Q: The target is a methyltransferase domain-containing protein from Cytobacillus firmus: MESDLFRLLHEKISAVIDTYSADSDTPAFILDAGCGEGSHLEKILGNSRNRTLTGIGLDLSKAGIAQAAKRYKQSIWLVGDLAKSPLADHSMNVILNIFSPSNYKEFKRILVPDGLIIKVVP

The starting nanobody, numbered sequentially like the target, is: EVQLVESGGGLVQAGESLRLSCAASGSSVSIETIGWYRQPPGKQREGVAAINANGNAVYAESVKGRFAISKANAKNTVYLQMNSLRPEDTAVYYCKVITRRAAYWGQGTQVTVSS

A model of the two together, with the target as the first chain:
Amino acid sequence: MESDLFRLLHEKISAVIDTYSADSDTPAFILDAGCGEGSHLEKILGNSRNRTLTGIGLDLSKAGIAQAAKRYKQSIWLVGDLAKSPLADHSMNVILNIFSPSNYKEFKRILVPDGLIIKVVP
Amino acid sequence: EVQLVESGGGLVQAGESLRLSCAASGSSVSIETIGWYRQPPGKQREGVAAINANGNAVYAESVKGRFAISKANAKNTVYLQMNSLRPEDTAVYYCKVITRRAAYWGQGTQVTVSS
Repeated sequence: MESDLFRLLHEKISAVIDTYSADSDTPAFILDAGCGEGSHLEKILGNSRNRTLTGIGLDLSKAGIAQAAKRYKQSIWLVGDLAKSPLADHSMNVILNIFSPSNYKEFKRILVPDGLIIKVVP
Repeated sequence: EVQLVESGGGLVQAGESLRLSCAASGSSVSIETIGWYRQPPGKQREGVAAINANGNAVYAESVKGRFAISKANAKNTVYLQMNSLRPEDTAVYYCKVITRRAAYWGQGTQVTVSS
């Protein structure tokens, strides 16, 4: 049951991203804020038809990030604190925040003006 | 096919600066992102910084404020300016290029920071 729920969740998020980015050929970043071991980001990108997005996973967990980097070669995996993130102003086109604490002040800073935030709560 | 040429590594004292270069050349394959990773002695490779085609940059927390990534717009060349270097920054630094179809790695350049 939970694996079916995650599959459907990932498919819905990917569809939203595909609709949002349908007009763009420009390379862009999608951030998973609190990405853990990277499985959500990777499944969402794998389902997406948009090949212009580069995935970035950010998490405080060094062990989680190391595992993600070992498994998922097409994304960038960074250890960091979202509250004082190393991300430049207006640099993320899409922010994912899935079952993780939010920091909307930081999200607003790093998101491009017409960017998308996808927040998932339990 | 993408060919990567990394340069700029060396031995420096703590507090000094180095500038690394990564030149991506070869086929006309569109370059989406160029990034820097490092592998400290005896540790796993970790992400340091990346820059996309639009010039947007991201950094690992451990280097934020000390390292700056930049891009030469007319070339597929990316620079990593490393300031206020610490012994903990000692590592082999690798350039990674991500295209729509594949990721490519350079052979690495050694950076050694002595105390």

A: Every structure and binding effect here is computed, not measured.

Q: Would ordering Y59H give me a better predicted binder than I have now?

A: No, a worse one. Histidine puts a smaller, more polar ring at this CDR2 position. Neither version docks reliably, so contacts cannot explain the drop.

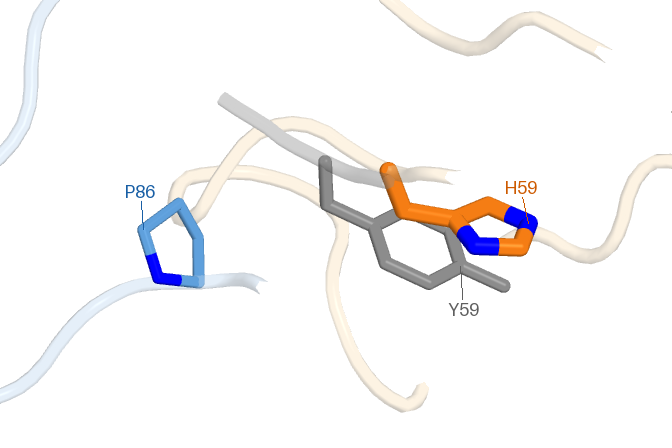
Y59H near target Pro86, with the old side chain gray, the new one orange and target residues blue. Here and below, any dashes link polar atoms that lie close in one sampled model; the text follows the consensus of the predictions, so the two can differ.

Q: Should I expect T33L with N52F to boost binding?

A: No, expect a decline. Two polar side chains, in CDR1 and CDR2, become larger and hydrophobic, and the nanobody's placement remains uncertain.

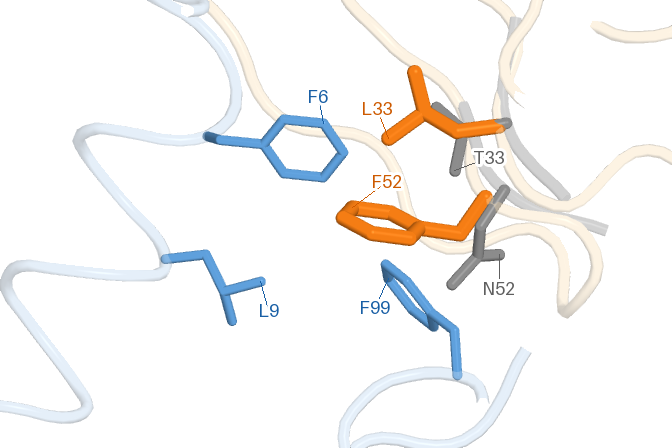
N52F and T33L near target Phe6, Leu9 and Phe99, with the old binder overlaid on the new pose.

Q: Would T33G alone help or hurt the predicted interaction?

A: Hurt. Glycine removes the side chain and may loosen CDR1, but there is no dependable pose to check that against.

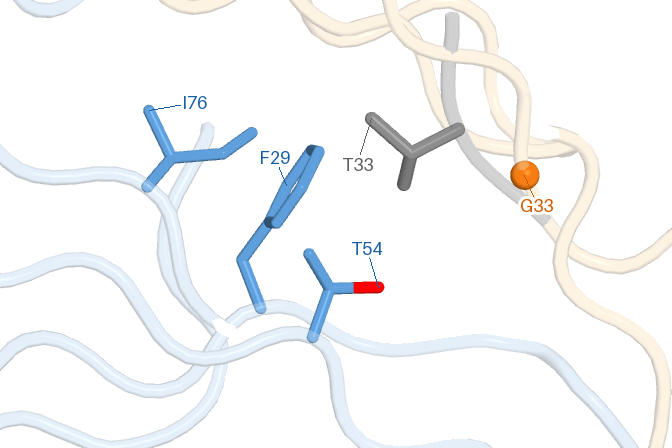
T33G near target Phe29, Thr54 and Ile76.

Q: N56L with A57G would impair recognition of the target. True?

A: True, as predicted. CDR2 trades an amide for a greasy side chain and loses a methyl group next door, still without settling on the target. The starting sequence remains the working design.

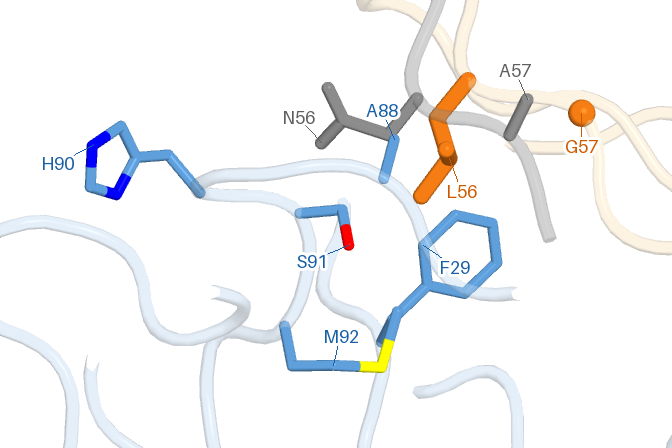
N56L and A57G near target Phe29, Ala88, His90, Ser91 and Met92.

Q: Is the candidate with N54S and A103V predicted to be the better binder?

A: Yes, predicted better, and a credible pose appears. Ser54 in CDR2 hydrogen-bonds to the backbone of target Pro27, while Val103 in CDR3 rests against target Gln74. The two loops may now anchor separate parts of the site, though neither mutation can take sole credit. Both enter the working design.

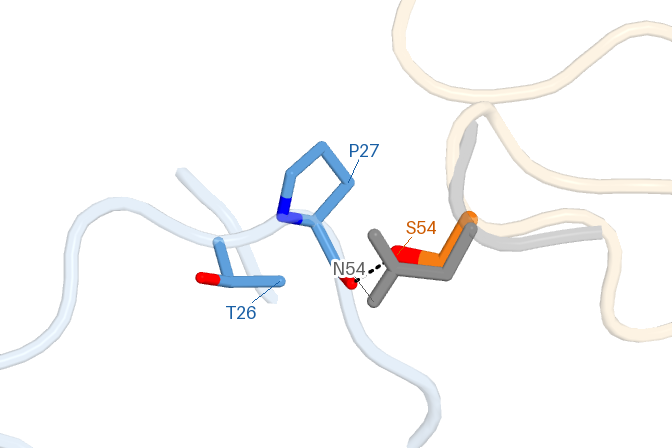
N54S beside target Thr26 and Pro27.

Q: Is R100Q predicted to be beneficial, detrimental or neutral?

A: Strongly detrimental. Arg100 in CDR3 only grazes target Asp25, Arg51 and Thr52, yet with glutamine the docking becomes uncertain. Positive charge near Asp25 may matter at this stage, but such light contacts hardly explain so large a loss.

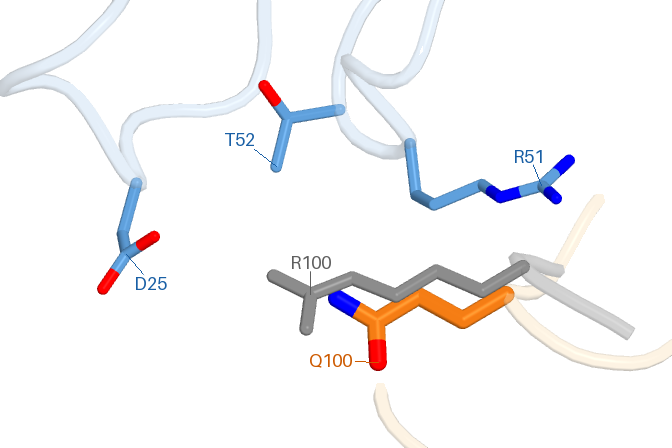
R100Q overlaid on the earlier pose, near target Asp25, Arg51 and Thr52.

Q: Would ordering S54G with Y59F get me a better binder?

A: No, a far worse one is predicted, with no settled pose. Both CDR2 positions lose a hydroxyl. Ser54 bonds to the backbone of target Pro27, whereas Tyr59 just brushes target Leu78 and Pro86. The serine is the more obvious suspect, but the effects cannot be separated.

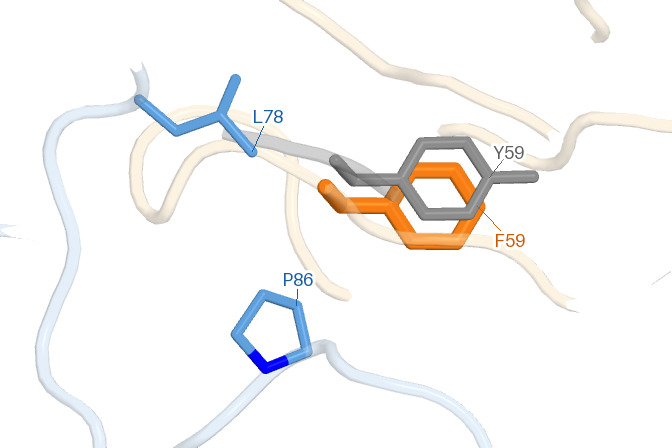
Y59F near target Leu78 and Pro86.

Q: Should I expect a boost in binding from V103S?

A: No, expect a steep decline. Val103 leans on target Gln74, and with the smaller, polar serine the nanobody is no longer reliably placed. This version of the interface may depend on that packing.

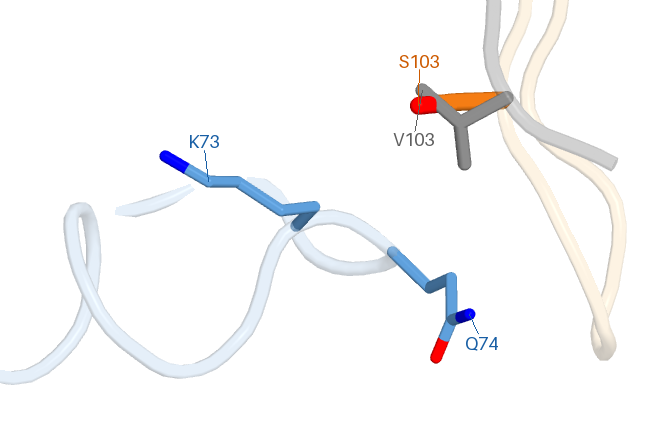
V103S near target Lys73 and Gln74.

Q: Would Y59F with V103L help or hurt?

A: Hurt badly, by prediction, and the pose again dissolves. Leucine is longer than valine and may fit poorly against target Gln74. However, Y59F appears in both this candidate and the S54G pair, so it could be responsible instead. The working design still carries only N54S and A103V.

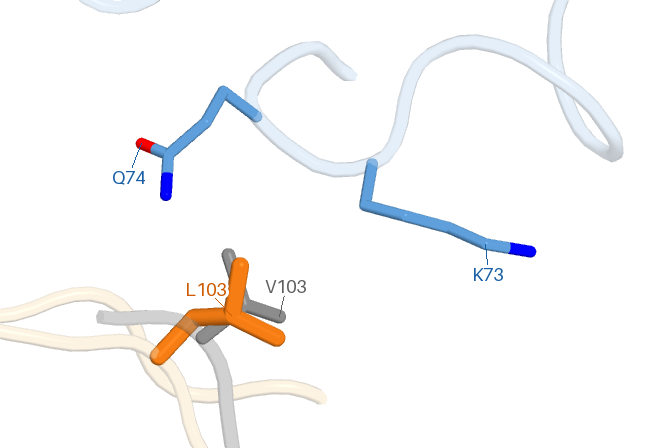
V103L overlaid on the earlier pose, near target Lys73 and Gln74.

Q: S30R with A102S would impair recognition. Is that true?

A: Not true; predicted recognition improves. Ser30 in CDR1 has no consistent contact, while the longer arginine reaches the backbone of target Asp25 and hydrogen-bonds to it. Position 102 in CDR3 only skims target Gln74 as either residue, but the backbone of nanobody Thr99 gains a bond to that glutamine. Both mutations are kept.

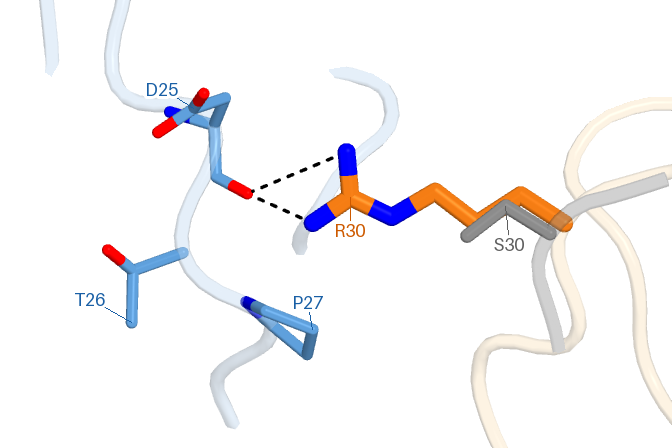
S30R beside target Asp25, Thr26 and Pro27.

Q: Is the reversion R30S, leaving Ser102 in place, predicted to bind better?

A: No, predicted worse. The bond to target Asp25 disappears, as does the one from nanobody Thr99 to target Gln74. This isolates a contribution from Arg30 and suggests that anchoring CDR1 also steadies CDR3. The arginine stays.

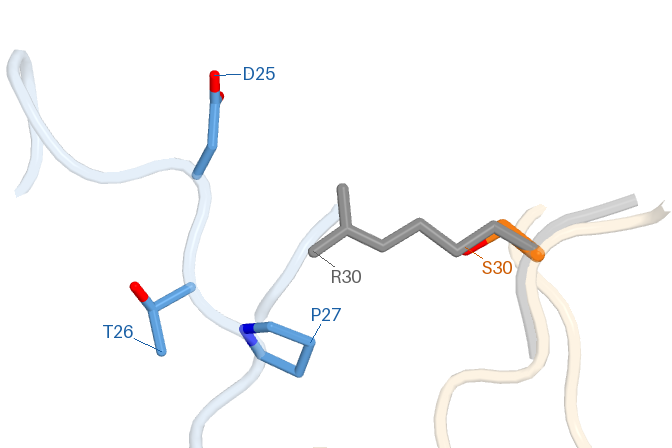
R30S beside target Asp25, Thr26 and Pro27.

Q: Which label fits E32L: beneficial, detrimental or neutral?

A: Beneficial, with a large predicted gain. Glu32 in CDR1 makes only glancing contact with target Pro27, Arg51, Thr52 and Thr54, whereas leucine packs against Thr52. Nanobody Arg30 also settles onto target Pro27, and the backbone of Arg100 bonds to target Gln74. A compact nonpolar group probably suits this spot better than a charge that is costly to strip of water. Leu32 joins the working design.

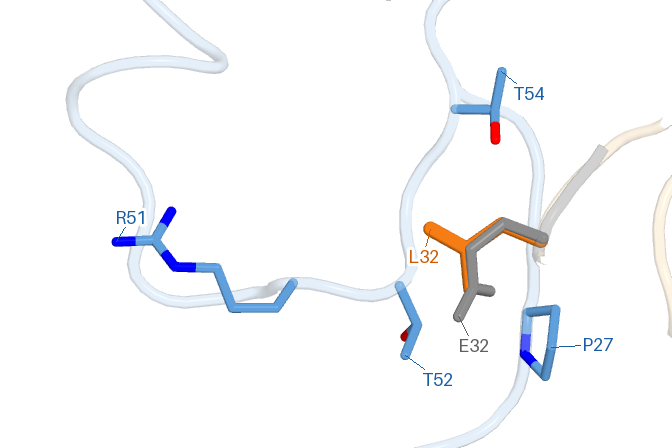
E32L among target Pro27, Arg51, Thr52 and Thr54.

Q: Would ordering L32M give me a better binder?

A: No, the prediction is far worse. Leucine's fit against target Thr52 gives way to uncertain docking. Methionine is also hydrophobic, but unbranched and more flexible, so shape seems to matter as well as greasiness.

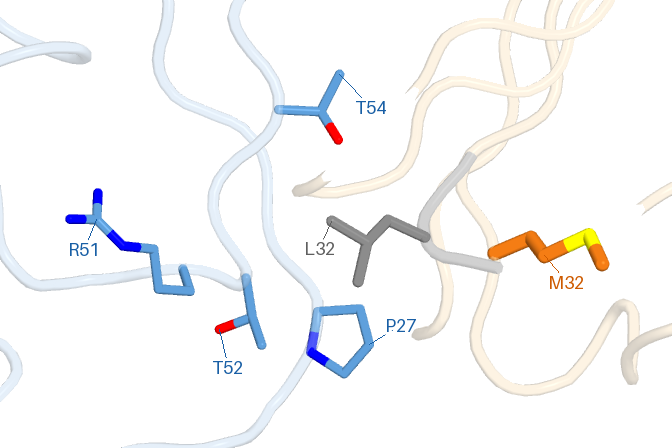
L32M overlaid on the earlier pose, among target Pro27, Arg51, Thr52 and Thr54.

Q: Should I expect S54Q with R100G to boost binding?

A: No, expect about the same. Gln54 keeps the bond to the backbone of target Pro27 and adds packing on Thr26. Gly100 gives up arginine's salt bridge with target Asp25, its packing on Arg51 and the backbone bond to Gln74.

Elsewhere, nanobody Arg30 packs against Asp25, and framework Tyr37 and Lys64 bond to the backbone of target Ser75 and Lys84, respectively, while nanobody Ile98 loses its packing on Gln74. Gains and losses may cancel, so Arg100 is not indispensable in this combination. Neither mutation is kept.

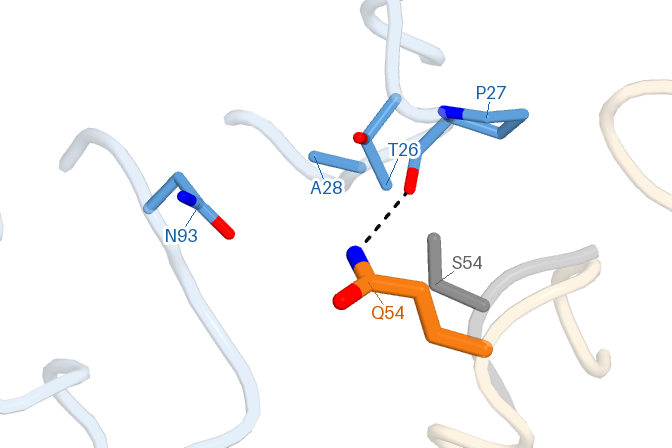
S54Q near target Thr26, Pro27, Ala28 and Asn93.

Q: Would T33E with V103Q help or hurt the modelled interaction?

A: Hurt, by a wide margin. Like threonine, Glu33 packs on target Phe29 and Thr54 and bonds to Thr54, and it also reaches Pro27. But Gln103 abandons valine's packing on target Lys73 and Gln74, and merely grazes Arg51.

The whole nanobody shifts. Its Gly47 bonds to the target backbone at Lys73, and its Glu61 at Trp77 and Val79, while Arg30 loses target Asp25 and Pro27, and Tyr37 loses Trp77. The new bonds apparently fail to compensate, though neither mutation can be blamed alone. The working design is unchanged.

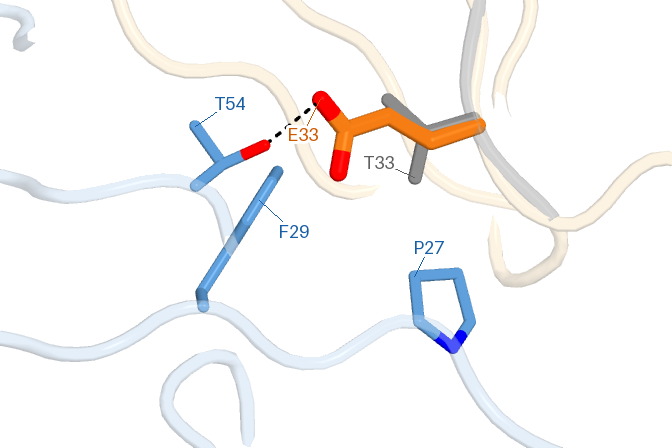
T33E near target Pro27, Phe29 and Thr54, with the old binder overlaid on the new pose.

Q: In the current working design, V103S would impair recognition. True?

A: Not true; recognition is predicted to improve. Valine packs on target Lys73 and Gln74. Serine still packs on Lys73, hydrogen-bonds to its backbone, and adds a bond from its own backbone to Gln74. Nanobody Ile98 gains packing on target Ser75, although Lys96 loses its bond to that residue's backbone and Arg100 loses its backbone bond to Gln74.

The same mutation is strongly detrimental before S30R, A102S and E32L are present. Plausibly, a better anchored nanobody holds the serine where its hydroxyl finds a partner. Ser103 is kept.

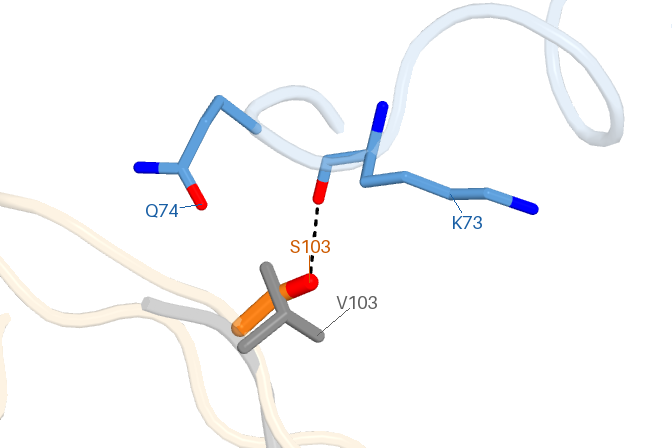
V103S beside target Lys73 and Gln74.

Q: Which design comes out best overall?

A: The one carrying S30R, E32L, N54S, A102S and A103S, which has a confidently modelled interface and is predicted to bind far better than the start: EVQLVESGGGLVQAGESLRLSCAASGSSVRILTIGWYRQPPGKQREGVAAINASGNAVYAESVKGRFAISKANAKNTVYLQMNSLRPEDTAVYYCKVITRRSSYWGQGTQVTVSS

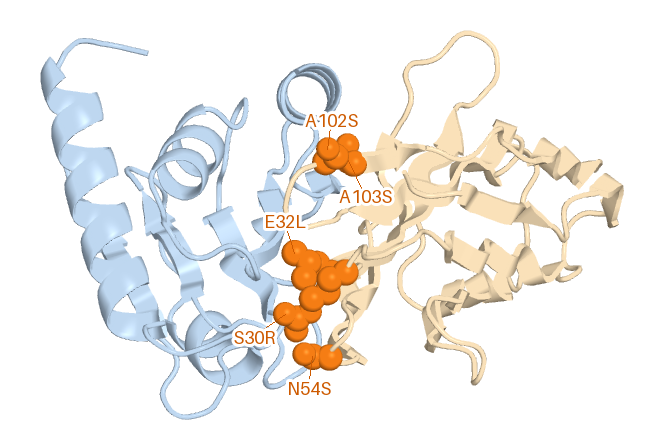
The final complex, with the target pale blue, the binder pale orange and side chains that differ from the start as orange spheres.

Q: What does this target want from a binder?

A: Around target Asp25 and Pro27, the predictions favor a long, positive side chain at nanobody position 30, where arginine ends up with both a backbone bond and a salt bridge to Asp25. They favor branched, nonpolar leucine at 32, against Pro27 and Thr52, and a hydrogen-bond donor such as serine at 54.

Along target Lys73 to Ile76, they favor CDR3 packing through Ile98 and hydrogen bonds from Lys96, the Thr99 backbone and a small side chain at 103, where serine wins only in the improved background.

Between and beyond these anchors, nanobody Thr33 bonds to target Thr54, and Val58 fills a hydrophobic patch of target Phe29, Ile56, Leu78 and Leu87. Framework Tyr37, Glu61 and Lys64 bond to the target backbone at Trp77, Val79 and Asp81, and Ser85, respectively. Val58 and those framework residues are never varied here, so their importance is inferred from contacts alone.

The predictions argue against serine at 30, glutamate or methionine at 32, and combinations that pull the nanobody off these anchors. They also warn against assuming that a mutation behaves the same way once the rest of the interface has changed.